The target is the anti-sigma B factor from Haematobacter.

Target sequence: MGRVDRNNMAGEQAQMRLLIPADPMAVRGALTRIIGVLRLRGTSDEGLVRAEIALAEILNNIVEHGYAGDEGPIAIRMRCGADRASFVVSDRGGVMPGGKLPEGTLPESGPPPEGGYGWFLVRAMAEHLDYRRSARTNLTRFEVVLEE

Starting binder sequence: MGKPIDLKGRSKVVYKAFLQKGIFRGKYIPESNAFPRLLGHTKLFLNVYVKNGDKTAKEIFDEVDRIENSGKSMKEKGKEAVKLFEEALKHVK

A model of the two together, with the target as the first chain:
Amino acid sequence: MGRVDRNNMAGEQAQMRLLIPADPMAVRGALTRIIGVLRLRGTSDEGLVRAEIALAEILNNIVEHGYAGDEGPIAIRMRCGADRASFVVSDRGGVMPGGKLPEGTLPESGPPPEGGYGWFLVRAMAEHLDYRRSARTNLTRFEVVLEE
Amino acid sequence: MGKPIDLKGRSKVVYKAFLQKGIFRGKYIPESNAFPRLLGHTKLFLNVYVKNGDKTAKEIFDEVDRIENSGKSMKEKGKEAVKLFEEALKHVK
Repeated sequence: MGRVDRNNMAGEQAQMRLLIPADPMAVRGALTRIIGVLRLRGTSDEGLVRAEIALAEILNNIVEHGYAGDEGPIAIRMRCGADRASFVVSDRGGVMPGGKLPEGTLPESGPPPEGGYGWFLVRAMAEHLDYRRSARTNLTRFEVVLEE
Repeated sequence: MGKPIDLKGRSKVVYKAFLQKGIFRGKYIPESNAFPRLLGHTKLFLNVYVKNGDKTAKEIFDEVDRIENSGKSMKEKGKEAVKLFEEALKHVK
């Protein structure tokens, strides 16, 4: 089993905090650990898919566009309840263009920019998506429905 | 390709986005780590329907798996994935 609060009772809230470098392998490792915790708590296949896709798009966006080759930390906090998991992701990369998350609307014709599909998927998979920049820290919050 | 996958609401929108994203990555950035990551996630999404017996989802799942394991260059895998995803997109209702 991965490193989690194993003393926490199944069916109660669990909390998990990870600090990783802005690196694709570290993102893969964090995803494996987070999805592992959710799986051990009995999350449905649909819930696991929603969580993995939303997290992957957000974390890889931070690595690829926020840091864009620079080094820096990504902190991930998860609070897992029975029906929903809430996430808070912080980083010190570049600010989101325009200071807000892209709408993720797909165009009717022609391919969207690479990032356009990513934010569309995040908004389709997650709820209560919020982004704030304060000082040099980006804070991205969202929730994933685990039960469907 | 047989009957369209029985997708409803948000799942249909998500599936279309996977296909369109796969076409983009396969055409323009097949050598980026983002491309094999998308292939894996597409299989993850489809597996929900494969477990429920959807034959079209299984066909597409198996073709993505074959592309991943073919031993070809990422550029060639990209071209194959584009063909697969373009065909799959025609079958989404």

All structures and outcomes here are computed predictions rather than measurements, and real binding may differ.

Do the binder replacements R10K/F24Y/L44G bring stronger binding than the starting design has? No, predicted binding weakens. Originally, R10 in the binder's first helix hydrogen-bonds to the backbone of target A124, F24 rests on target P111, and L44 in the second helix meets target V49 and E52. The candidate cannot be placed reliably, so its contacts are unknown. Glycine removes a side chain and may loosen the helix, but no single replacement can be blamed.

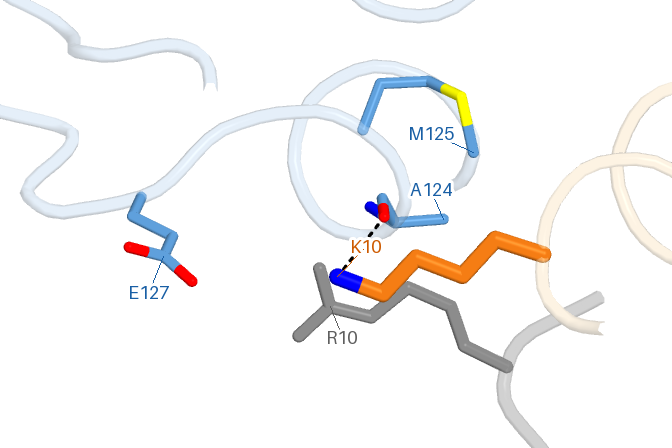
R10K beside target A124, M125 and E127, with the old side chain gray, the new one orange and target residues blue. Only one of the repeated predictions is pictured each time, with dashes for its possible hydrogen bonds; the description keeps to bonds found in a majority of the models.

In which direction does R25A shift affinity? Sharply upward, by prediction, and this candidate becomes the incumbent. Neither side chain at this first-helix position keeps a contact with the target. Elsewhere, binder R10 gains target V145, and binder S11 hydrogen-bonds to target R50 and E148. The benefit seems indirect: removing a long, charged side chain may let the helix settle differently.

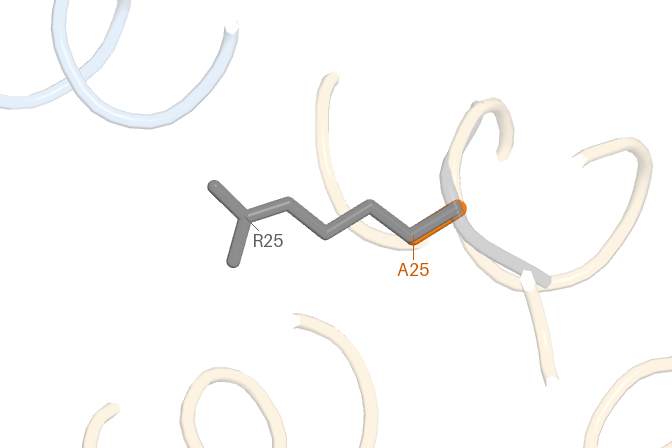
R25A, with the old binder laid onto the new pose and no target residue near enough to draw.

Is binding enhanced by V48H? No, modelled binding is greatly diminished. In the second helix, valine lies against target D45, E46 and V49. Histidine hydrogen-bonds to D45 but leaves V49, and binder S11 loses its bonds to target R50 and E148. Despite some new packing elsewhere, the larger, more polar ring may disturb the binder's seating.

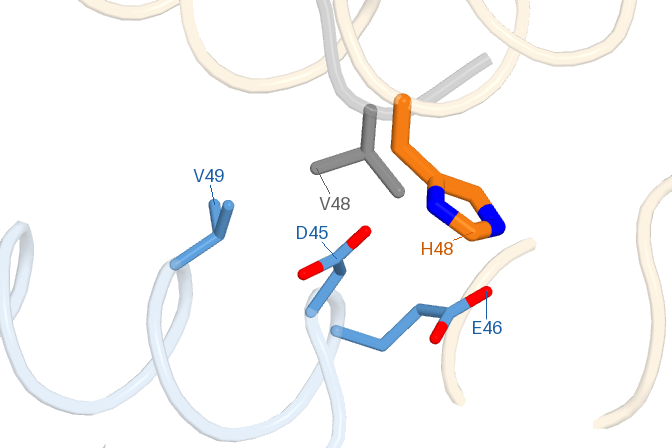
V48H with target D45, E46 and V49.

Does F24I give stronger binding than the incumbent's? No, expected binding is about equal. The phenylalanine touches target L106, P107, P112 and Y117, whereas isoleucine reaches only P112. The ring's broad packing apparently brings little net benefit, and the incumbent stays.

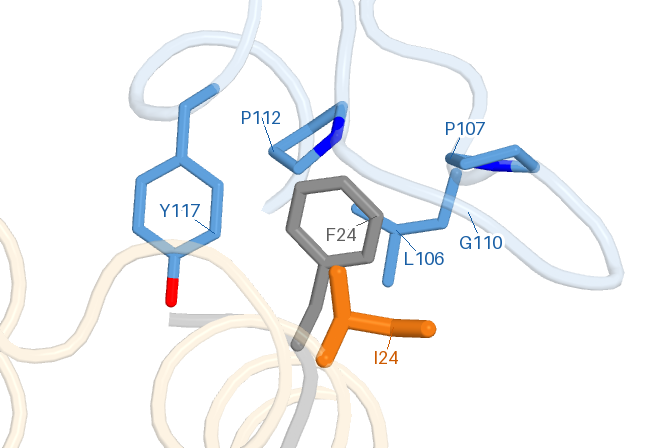
F24I with target L106, P107, G110, P112 and Y117.

Which way does V14L move affinity? Downward, according to the prediction. Both side chains sit in the first helix against target R50 and M125, so the contacts do not explain the drop. The site may suit valine's compact shape better.

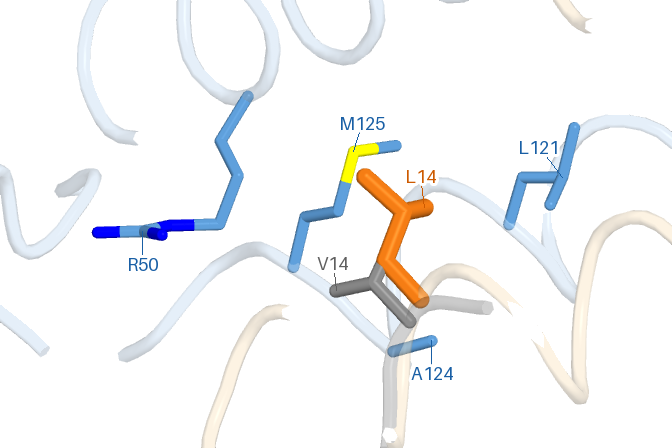
V14L with target R50, L121, A124 and M125.

Does the Q20N/Y28I/I29Y candidate enhance binding? No, computed binding is diminished. Binder position 20 gives up target F120 and only grazes L106, while position 28 trades target S109 and G110 for a faint touch on P112. The new tyrosine in the binder's loop packs against target P112 and Y117, but binder S11 loses a hydrogen bond to target E148. The losses may outweigh the gain, though their effects cannot be separated.

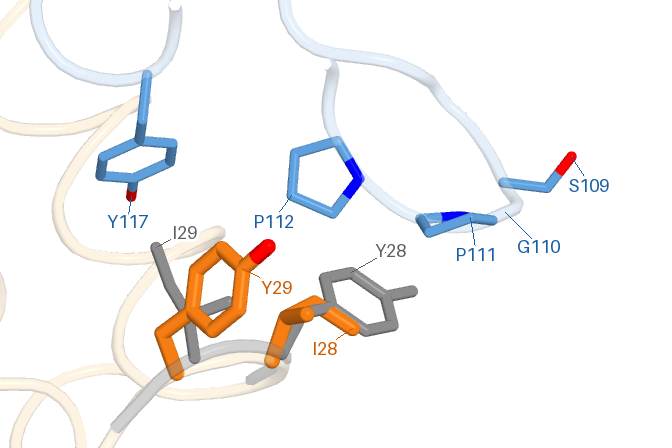
Y28I/I29Y with target S109, G110, P111, P112 and Y117.

Does N52R bring about stronger binding? Yes, stronger binding is predicted, and the replacement joins R25A in the incumbent. Asparagine in the second helix has no lasting partner, whereas arginine forms a salt bridge with target E46. Its length and positive charge plausibly suit this acidic patch. Binder R10 also gains contact with target E148.

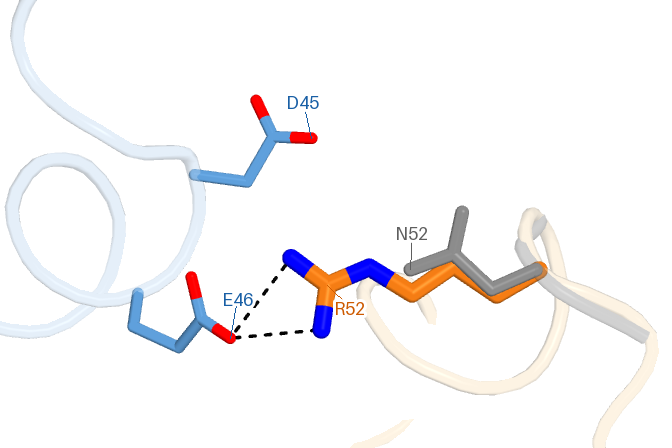
N52R with target D45 and E46.

In which direction does K21A shift affinity? Neither; predicted affinity is about unchanged, and the replacement is not kept. Lysine in the first helix packs against target F120 and L121, and alanine does too, suggesting that the charge and length are dispensable. New contacts from binder F24 and I29 to target Y117 bring no clear gain.

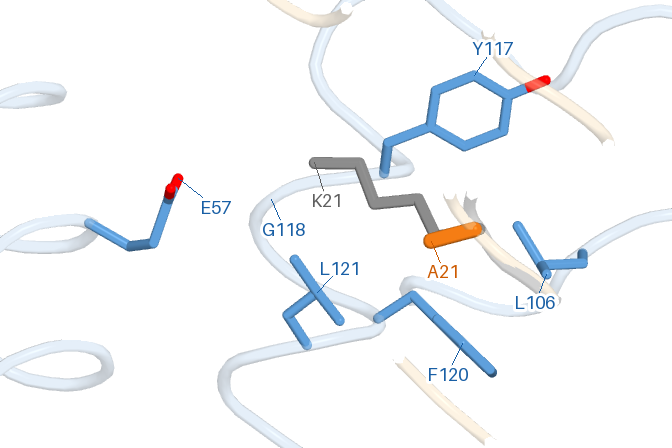
K21A with target residues including E57, Y117, F120 and L121.

Is binding enhanced by F18L/K21A/F24S? Yes, modelled binding is enhanced, and all three replacements enter the incumbent. Leucine keeps target L121 and exchanges I53 for M125, while alanine keeps target F120. Serine gives up target L106 and P107 but hydrogen-bonds to Y117 through both side chain and backbone, and the backbone of binder A25 bonds to that tyrosine too. Smaller side chains may let the first helix close around it. Since K21A alone is neutral, the gain probably needs at least one of the other replacements.

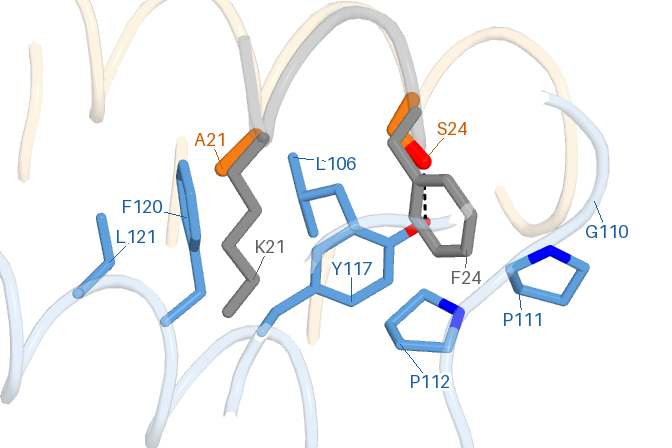
K21A/F24S with target residues including L106, Y117, F120 and L121.

Does K8R strengthen binding beyond the incumbent's? No, predicted binding matches it. Both residues reach from a binder loop to target E148 and carry the same charge, so the exchange seems to alter little. Lysine stays.

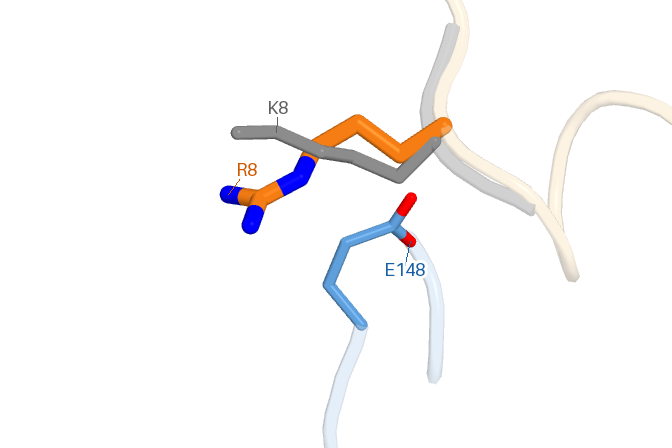
K8R with target E148.

Which way does K8N/R10E/Y28N move affinity? Neither way appreciably, as computed, so the incumbent stands. Binder N8 only brushes target E148. Glutamate at position 10 ends a close approach of like charges with target R50, but loses most of the packing on R50 and V145. Binder N28 preserves tyrosine's hydrogen bond to the backbone of target G110. Relief of repulsion and lost packing may cancel.

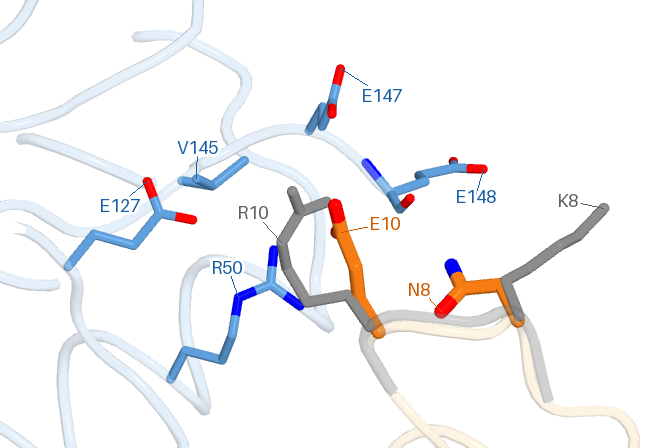
K8N/R10E with target R50, E127, V145, E147 and E148.

Is binding improved by Y28N/I29N/Y49A? No, expected binding is essentially unaltered, and the candidate is set aside. Binder N28 again holds target G110 and P111, and binder N29 keeps isoleucine's contacts with target P111 and Y117 while adding a hydrogen bond to the latter. Binder Y49 only skims target E46, so alanine has little to lose. Large hydrophobic side chains appear optional here.

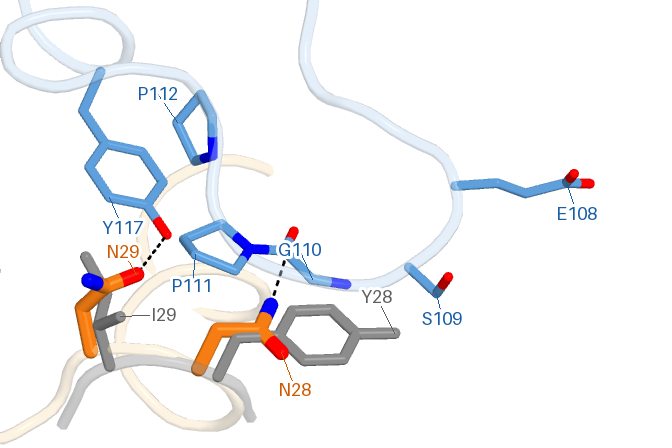
Y28N/I29N with target residues including G110, P111 and Y117.

Does H41Y produce stronger binding? No, modelled binding is level with the incumbent's, and histidine remains. In the second helix, it touches target I53 and hydrogen-bonds to E57. Tyrosine does both and also reaches target A56 and L121, but binder L44 loses target I53, which may offset the extra packing.

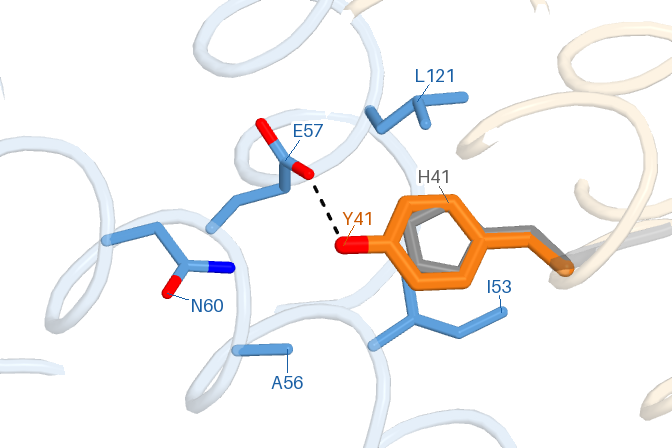
H41Y with target I53, A56, E57, N60 and L121.

In which direction does F45K shift affinity? Neither; predicted affinity holds steady, and phenylalanine is retained. Lysine keeps this second-helix position's contact with target V49 and forms a salt bridge with target E46, while binder R52 loses its own. The bridge seems merely to change hands.

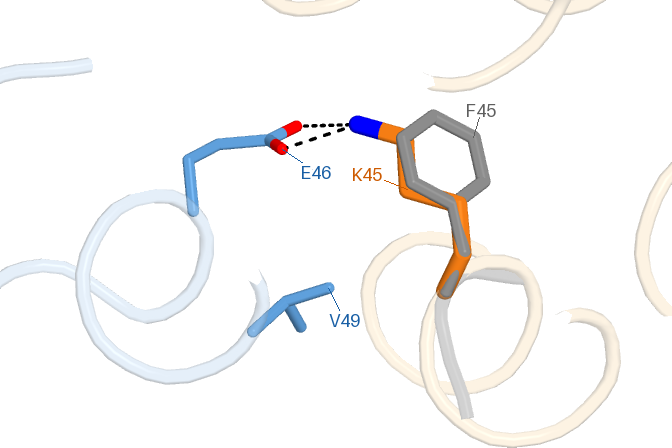
F45K with target E46 and V49.

Is binding enhanced by S24N/L44I/Y49H? No, computed binding is much the same, leaving the incumbent in place. Asparagine keeps a hydrogen bond to target Y117, loses the one made by its own backbone, and adds one to the backbone of target G110. Isoleucine retains target V49 but drops E52 and I53, and histidine finds no stable partner. These changes may be individually small or may balance.

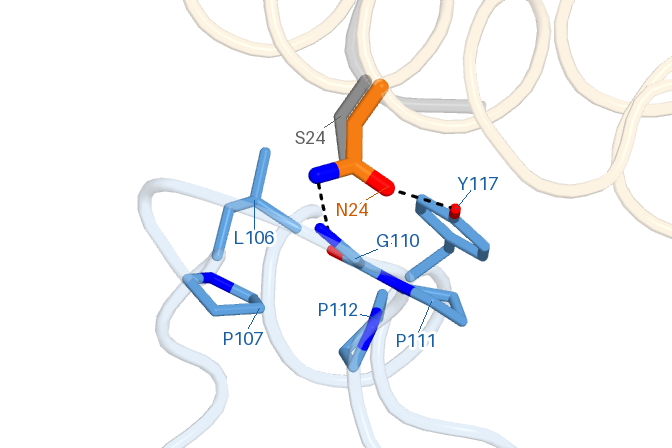
S24N with target residues including G110, P111, P112 and Y117.

The best design overall carries F18L/K21A/F24S/R25A/N52R. It is predicted to bind far better than the start, with a confidently modelled interface.

Final binder sequence: MGKPIDLKGRSKVVYKALLQAGISAGKYIPESNAFPRLLGHTKLFLNVYVKRGDKTAKEIFDEVDRIENSGKSMKEKGKEAVKLFEEALKHVK

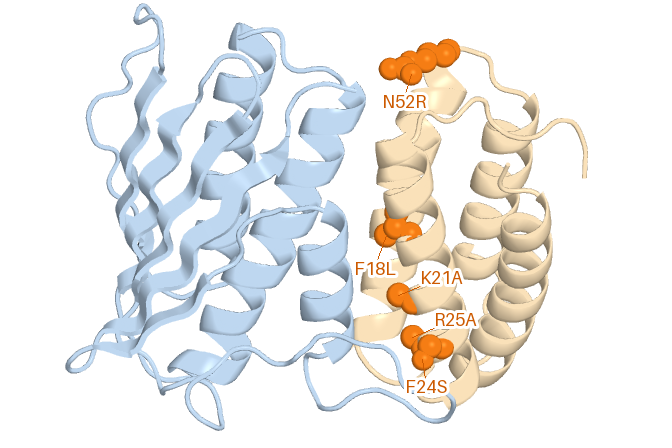
The final complex, with the target pale blue, the binder pale orange and side chains that differ from the start as orange spheres.

The predictions favor a first helix with compact side chains facing the target's hydrophobic patch: binder V14 and L18 against target M125, and binder A17 and A21 against target F120. Alanine in place of arginine at position 25 gives the largest predicted gain. A small polar residue at binder position 24 suits target Y117, while position 28 can bond to the backbone of target G110 as either tyrosine or asparagine.

On the second helix, they favor a hydrogen-bonding ring at position 41 for target E57, an aliphatic residue at 44 for target V49, valine at 48, and one positive partner for target E46, such as R52. Binder R37 supplies a further salt bridge to target E64, although no candidate tests it. The replacements to avoid are V48H above all, then V14L and the combinations R10K/F24Y/L44G and Q20N/Y28I/I29Y. More bulk at position 41 or a second positive charge near target E46 brings no expected benefit.